The target is a bacterial HTH hxlR-type domain-containing protein.

Target sequence: MEVMGGKWKSCIIQELSLGAKRPSELHRLFEEASPRVINQQLKELEMHGIVKKKIFSELPPHSEYSITETGKSLLPIIEQLEEWGDHFRPTMKKLLDMEDEIQS

Starting minibinder: SEKEVLAFLIEMLRRAKRRLKEAKSEEEARAARKRINAILILLHMYTESEEAKRKLDAAIKKIEAGGDDDLSDEELEEIVRALQ

Computed backbone of the complex, before any changes:
């Protein structure tokens, strides 16, 4: 059925911002998700141009994912979502609203 | 939840559009446009609505083409309606 949404996508984007990684490294970092879930989310991120996959034809062949410039542009937004999301109460959204109302 | 993420992104989009309208320098306008584009991409990524995806894709392409026609109020509301 449906994979639980963007939780892993944002984590993947943030990890790849620190450097290119193999899928096995991401699987190890995100053990709560199955490798199939992580791989599907990597595929979706690639389709959106957020990450890119590079295949090294060395023996044995392997692949790495890296963040694109488009993906880097998402980081500030993702950081705000995380501050608001599961780790913070709805109070953070109210604070964001109050700041924008004062500035406008 | 997906619905909550989309609602938050929509609010961020509205604020970024307001900042673009109120920008007083090319640097501020460019930053606001870049932020708008990033938010549109995230909305496109998280929504399951094909209608919303089409509208978002059109808006992203317009901004990336550099034609200086920024996201209009009408386009914003059409996107929001499709996301709901």
């Amino acid at each position: 059925m449906e994979v639980m949404g963007g939780k892993w996508k944002s984590c993947i984007i943030q990890e790849l911002s620190l450097g290119a990684k193999r899928p096995s490294e991401l699987h190890r970092l995100f053990e709560e998700a199955s490798p199939r879930v992580i791989n599907q989310q990597l595929k979706e991120l690639e389709m959106h141009g957020i990450v890119k996959k590079k295949i090294f034809s060395e023996l044995p062949p392997h692949s790495e994912y890296s963040i694109t410039e488009t993906g880097k542009s998402l980081l500030p937004i993702i950081e705000q979502l995380e501050e608001w999301g599961d780790h913070f109460r709805p109070t953070m959204k109210k604070l964001l609203d109050m700041e924008d109302e004062i500035q406008s | 939840s997906e619905k909550e993420v989309l609602a938050f992104l929509i609010e961020m989009l509205r604020r970024a559009k307001r900042r673009l309208k109120e920008a007083k320098s090319e640097e501020e306008a460019r930053a606001a446009r870049k932020r708008i584009n990033a938010i549109l991409i995230l909305l496109h990524m998280y929504t399951e609505s094909e209608e919303a995806k089409r509208k978002l894709d059109a808006a992203i392409k317009k901004i990336e083409a550099g034609g200086d026609d920024d996201l209009s109020d009408e386009e914003l509301e059409e996107i929001v309606r499709a996301l709901q």

All structures and outcomes here are computed predictions of how the two chains meet, not measurements.

What does F8K/H44F/M45L do to the starting binder? On its first helix, F8 rests against target L81 and W84. On its second, H44 packs and hydrogen-bonds with target H48, while M45 touches target K9. The design outperforms the start in silico by a wide margin and becomes the baseline, the best so far, on which further substitutions are made. The binder shifts position, with K8 keeping the same partners and F44 meeting H48 without the hydrogen bond. Binder L45 adds target L45 and I50, a plausible hydrophobic gain, though no single substitution can take the credit.

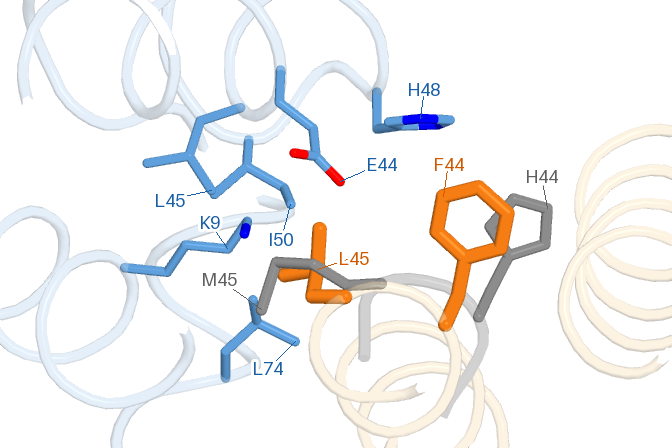
M45L and H44F near target K9, L45, H48 and I50, with old side chains in gray, new ones in orange and target residues in blue. The close-ups each come from a single predicted structure, whose polar contacts are dashed; the text follows the consensus of the predictions, so the two can differ.

How does K24E/R35L/I41Y/L83I fare? On the second helix, R35 lies against target I77 and hydrogen-bonds to Q80, and I41 touches target L74. K24, in a loop, and L83, on the fourth helix, have no regular partner. In silico, this design badly underperforms the baseline. L35 keeps I77 but cannot make the hydrogen bond, and Y41 spreads onto target I50 and T70. The lost bond or the bulky ring could be responsible.

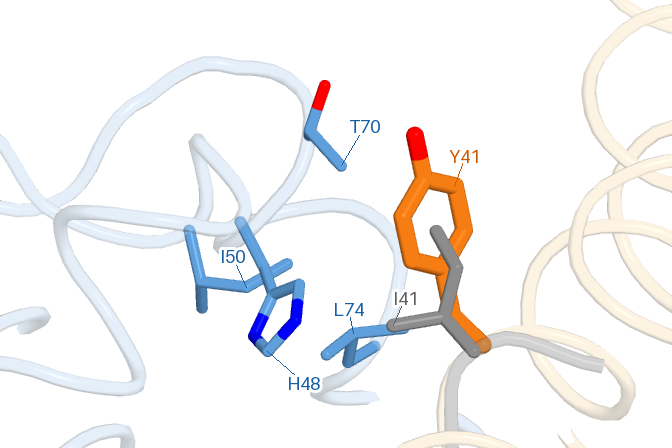
I41Y beside target H48, I50, T70 and L74.

What about I39V, which trims a second-helix residue resting on target I77? It underperforms in silico. V39 still reaches I77, but with one carbon fewer it probably fills the space less snugly.

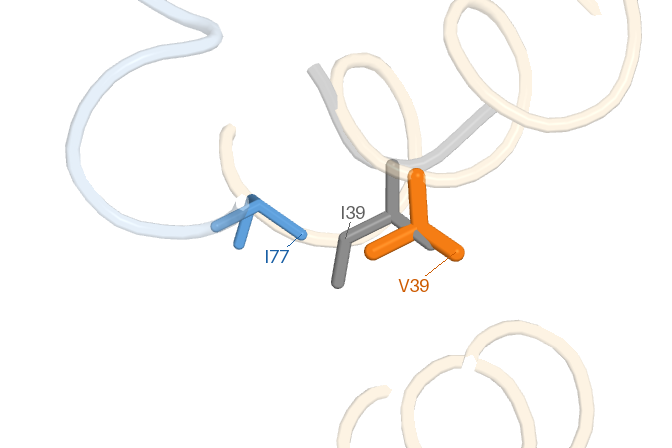
I39V next to target I77.

Does L42M change anything? Binder L42, on the second helix, sits against the hydrophobic patch of target L74, I77 and I78. Methionine outperforms leucine in silico, and the design becomes the baseline. M42 has the same partners, and binder A38 now touches I77 too. The flexible, unbranched side chain may let the helix settle more closely.

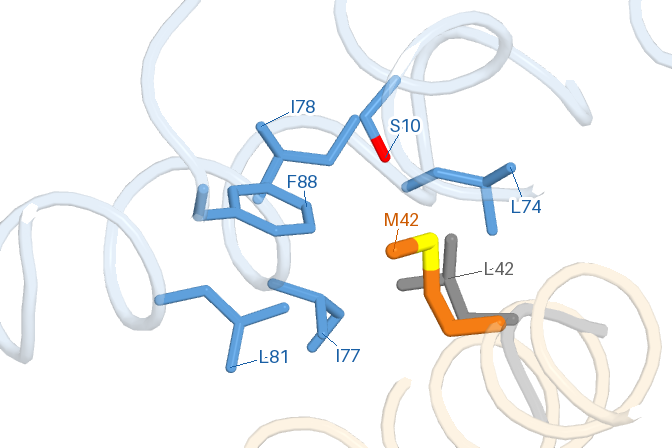
L42M among target L74, I77, I78 and L81.

What happens with E4T/L9I/M12T/E48F? Along the binder's first helix, E4 grazes target W84, L9 meets L81, and M12 covers I77 and Q80. Its loop residue E48 has no lasting contact. The combination severely underperforms in silico. No reliable pose emerges, so there are no new contacts to interpret. Threonine and isoleucine branch right next to the backbone, which may unsettle the helix.

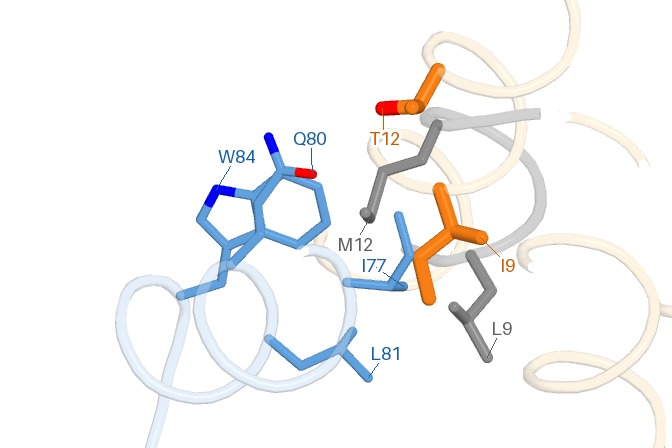
M12T and L9I with target I77, Q80, L81 and W84.

And L9I alone, swapping the leucine against target L81 for its isomer? The design underperforms in silico. I9 still touches L81, but binder A38 leaves target I77, and binder Y46 loses a hydrogen bond to the backbone of target G6. The altered branching seems to disturb how the neighbouring helix sits.

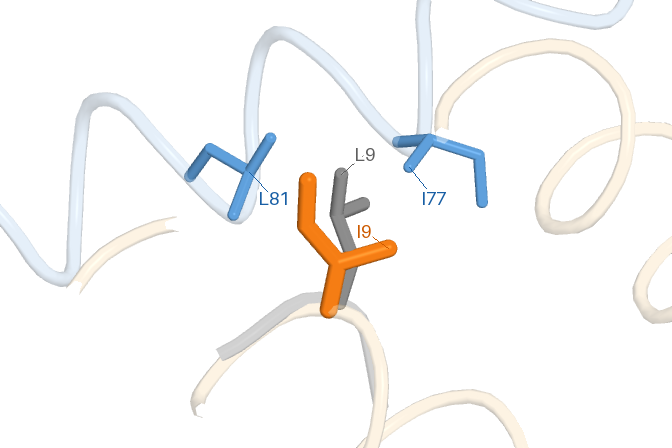
L9I near target I77 and L81.

Does the charge on binder E4, which only brushes target W84, matter? E4Q removes it and ties with the baseline in silico, so E4 stays. Q4 is just as loosely engaged, suggesting that this position contributes little.

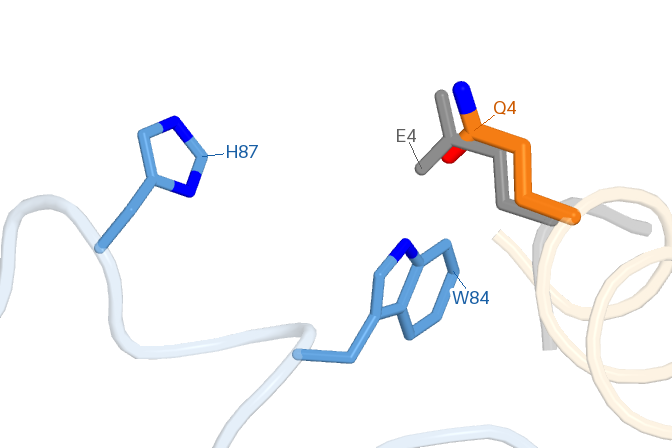
E4Q beside target W84 and H87.

What comes of A38M, which lengthens a second-helix alanine lying against target I77? It underperforms heavily in silico. M38 touches target S73 and L74 instead, and binder I39 also loses I77. The longer side chain probably props the helix away from that residue.

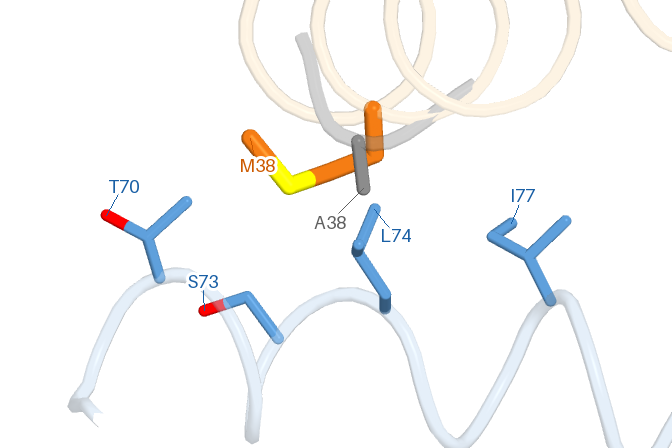
A38M with target T70, S73, L74 and I77.

How does R35H/F44Y/Y46E compare? Binder R35 engages target I77 and Q80, and F44 leans on target H48. Y46, at the end of the second helix, packs against target G6 and hydrogen-bonds to its backbone and to S10. The design underperforms the baseline in silico. Y44 adds a hydrogen bond to H48, but H35 only skims its partners and E46 hardly reaches S10. The losses from these shorter side chains likely outweigh the new bond.

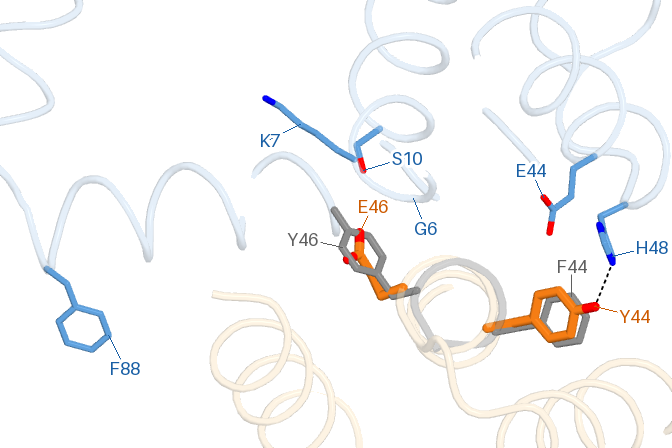
Y46E and F44Y near target G6, S10 and H48.

What if I39F puts a ring where isoleucine meets target I77? The result underperforms in silico by a long way. F39 keeps that contact, but binder M12 and R35 both lose theirs with I77, as though crowded out. With valine also falling short, this spot appears to be sized for isoleucine.

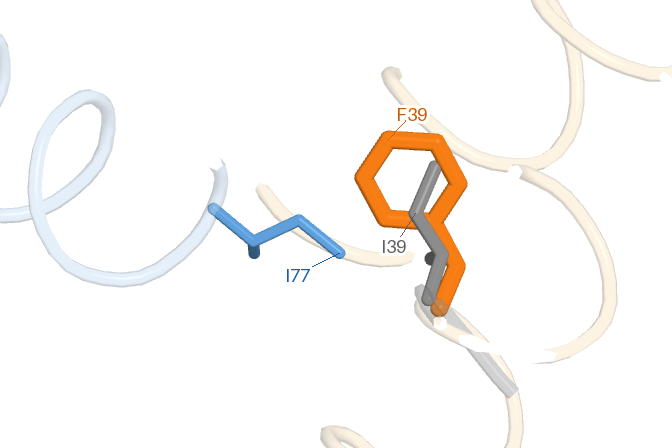
I39F against target I77.

How does A38L, another replacement for the alanine on target I77, turn out? It strongly underperforms in silico. L38 touches target S73, L74 and I77, but binder R35 and I39 come away from I77. As with methionine, the extra bulk seems to cost the neighbours their packing.

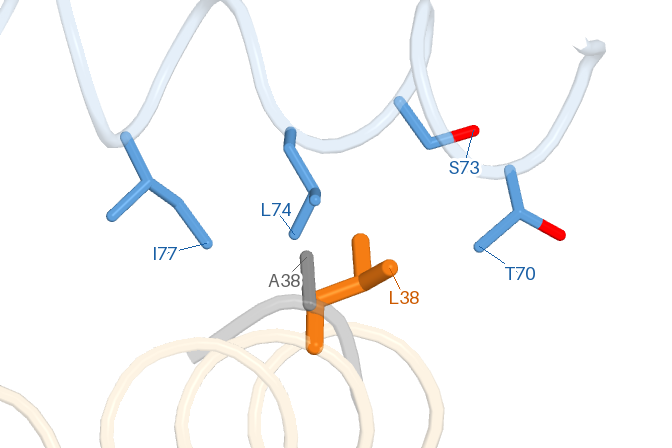
A38L among target T70, S73, L74 and I77.

What does L9F do in place of the leucine on target L81? In silico, the design underperforms. F9 keeps L81 and adds target I77, so the contacts alone do not explain the drop.

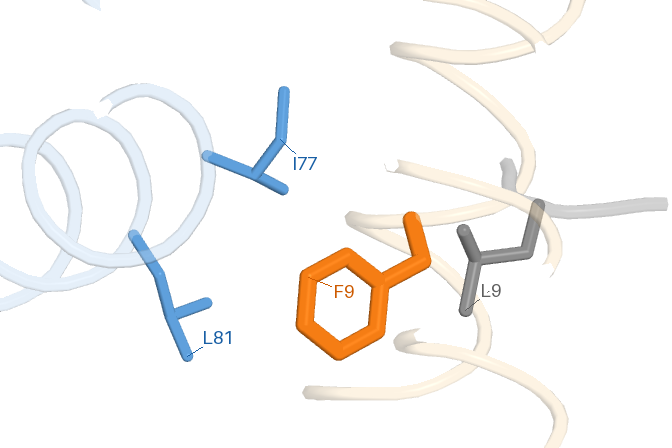
L9F beside target I77 and L81.

Where does E4Q/L9K/F44L land? Binder E4 skims target W84, L9 rests on L81, and F44 rests on H48. The design runs level with the baseline in silico and is not carried forward. Q4 also grazes target F88, while K9 and L44 keep their predecessors' partners. Binder M12 gains target L81, and binder L45 gains target H48 and a backbone hydrogen bond to target K9. Lysine's slender carbon chain may stand in for leucine more easily than isoleucine or phenylalanine can, although the accompanying substitutions could mask a cost.

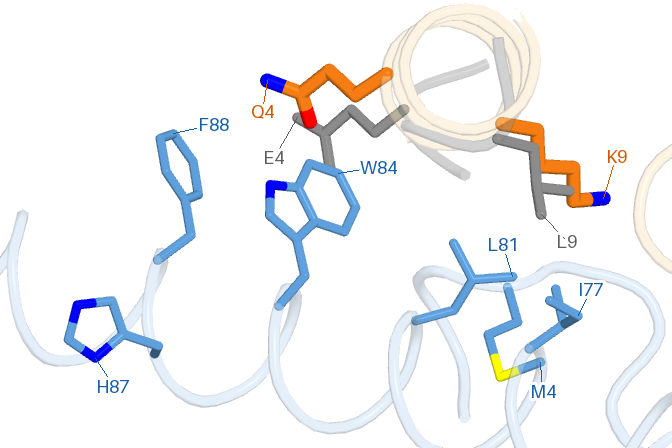
L9K and E4Q with target L81, W84 and F88.

What about A38S, adding a hydroxyl to the alanine against target I77? It matches the baseline in silico, and alanine remains. S38 holds on to I77 and hydrogen-bonds to the side chain and backbone of target S73. Small size appears to matter more here than polarity, and the new bonds may merely offset the cost of taking a hydroxyl out of water.

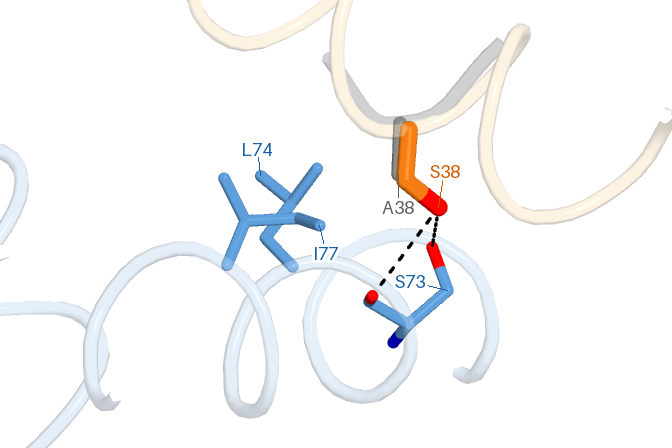
A38S next to target S73, L74 and I77.

What is the effect of K8L/L9I/Y46F? Binder K8 lies along target L81 and W84, L9 touches L81, and Y46 hydrogen-bonds to target G6 and S10. This design greatly underperforms in silico. The binder moves: L8 also reaches target L95, I9 stays on L81, and F46 meets target G6 and K9 without hydrogen bonds. Binder A38 loses target I77, and binder L45 trades its packing on target K9 for a backbone hydrogen bond. L9I was unfavorable alone and probably contributes.

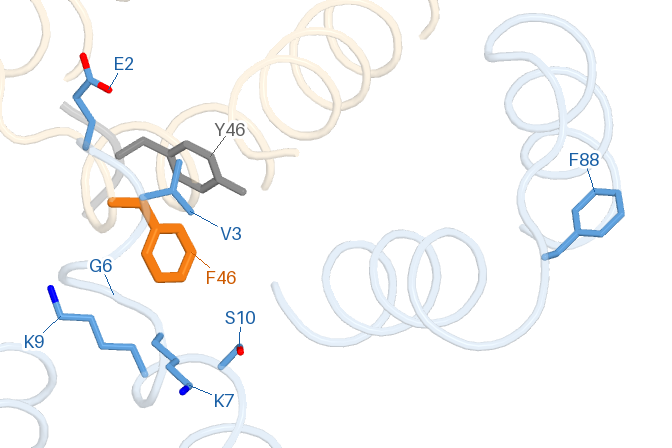
Y46F near target G6, K7, K9 and S10.

How does E2N/E4R/L45F/Y46F do? Near the binder's N-terminus, E2 has no regular partner and E4 brushes target W84. Binder L45 touches target K9 and L45, and Y46 is bonded to target G6 and S10. The design outperforms the baseline in silico and takes its place. N2 hydrogen-bonds to the backbone of target V3, while R4 remains peripheral. F45 extends to target H48 and I50, and F46 lies against target G6, K7 and F88. Broader aromatic packing may make up for tyrosine's lost bonds, but Y46F also appeared in the previous design, so its own effect is unclear.

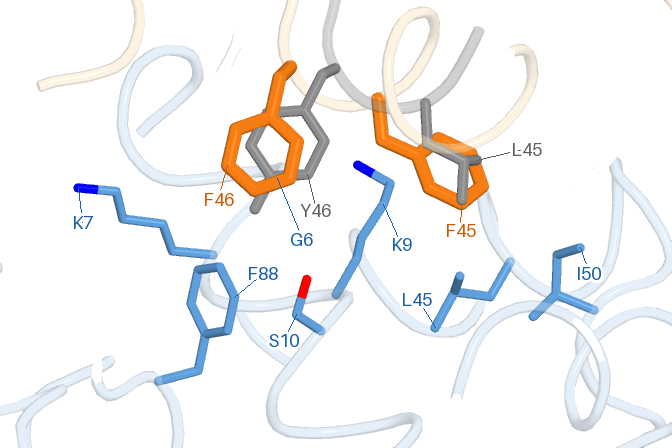
L45F and Y46F among target G6, K7, K9, L45, I50 and F88.

What follows from N2V/M42Y/F46R? Binder N2 bonds to target V3, M42 sits on target L74, I77 and I78, and F46 covers target G6, K7 and F88. In silico, the design underperforms the new baseline by a large margin. Neither V2 nor R46 finds a stable partner. Y42 swaps target L74 for L81, which binder V5 no longer touches. Arginine may be unwelcome beside target K7, and tyrosine may be too large for the patch, but the effects cannot be separated.

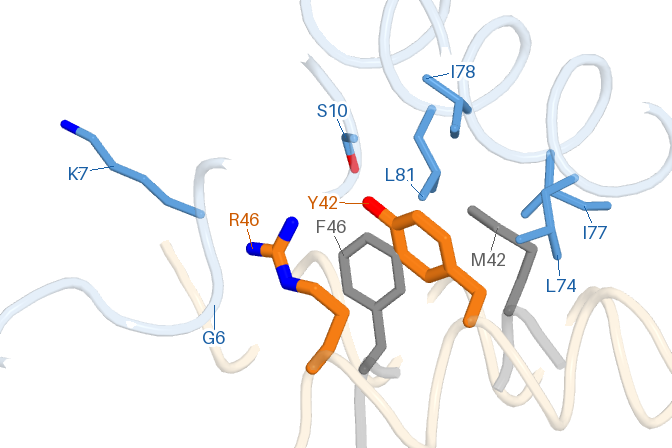
M42Y and F46R with target G6, K7, L74, I77, I78 and L81.

Does K53Q, at a third-helix lysine that grazes target E2, make a difference? The two designs perform about equally in silico, so K53 stays. Q53 makes no lasting contact, and binder F46 loses target F88. Any attraction between the lysine and E2 seems to count for little.

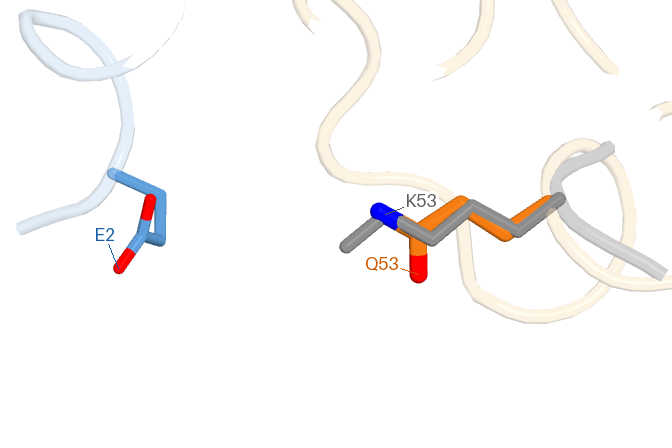
K53Q near target E2.

What does R35K/A38E/F45I/A65D bring? Binder R35 holds target I77 and Q80, A38 nestles against target L74 and I77, and F45 spans target K9, L45, H48 and I50. A65, on the third helix, has no regular partner. The design underperforms sharply in silico. K35 only skims its partners, E38 touches just target S73, I45 keeps only target K9 and I50, and D65 stays out of contact. Binder N2, V5 and I39 lose their contacts too. A larger, charged residue at 38 is a likely contributor, given the results with methionine and leucine.

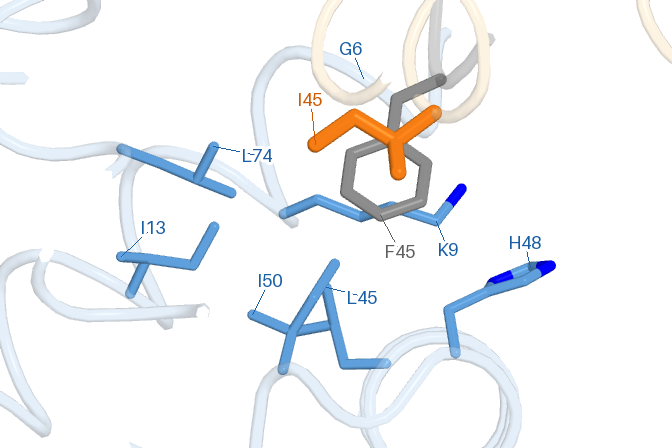
F45I beside target K9, L45, H48 and I50.

The best design overall carries E2N/E4R/F8K/L42M/H44F/M45F/Y46F. It far outperforms the start in silico, and its interface is predicted with confidence.

Final sequence: SNKRVLAKLIEMLRRAKRRLKEAKSEEEARAARKRINAILIMLFFFTESEEAKRKLDAAIKKIEAGGDDDLSDEELEEIVRALQ

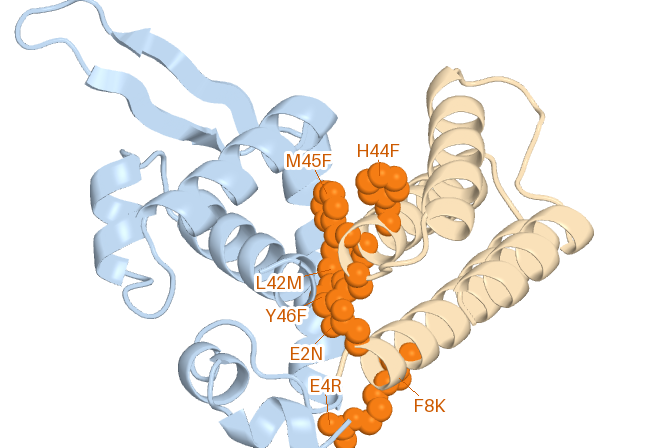
The whole final complex, with the target in pale blue, the binder in pale orange and the side chains that differ from the start as orange spheres.

The predictions favor a binder whose second helix fits closely over target L74, I77 and I78. That calls for a small residue at 38, alanine or serine, with isoleucine at 39 and flexible methionine at 42. Isoleucine at 41 adds to the cover of L74, and arginine at 35 reaches both I77 and Q80. Every design replacing that arginine does worse, though always alongside other substitutions.

Further along, the best design places phenylalanines at binder 44, 45 and 46, against target H48, the K9/L45/I50 patch and G6/K7/F88 respectively. On the first helix, K8, L9 and M12 cover target I77, Q80, L81 and W84, and N2 bonds to the backbone of target V3. Apart from leucine at 9, these choices are supported only in combination. Binder positions 4 and 53 appear to matter little.

The predictions argue against bulk at 38, valine or phenylalanine at 39, and isoleucine or phenylalanine at 9, and more tentatively against charge at 46. Above all, they disfavor a side chain that makes its own contacts while pushing its neighbours off target I77.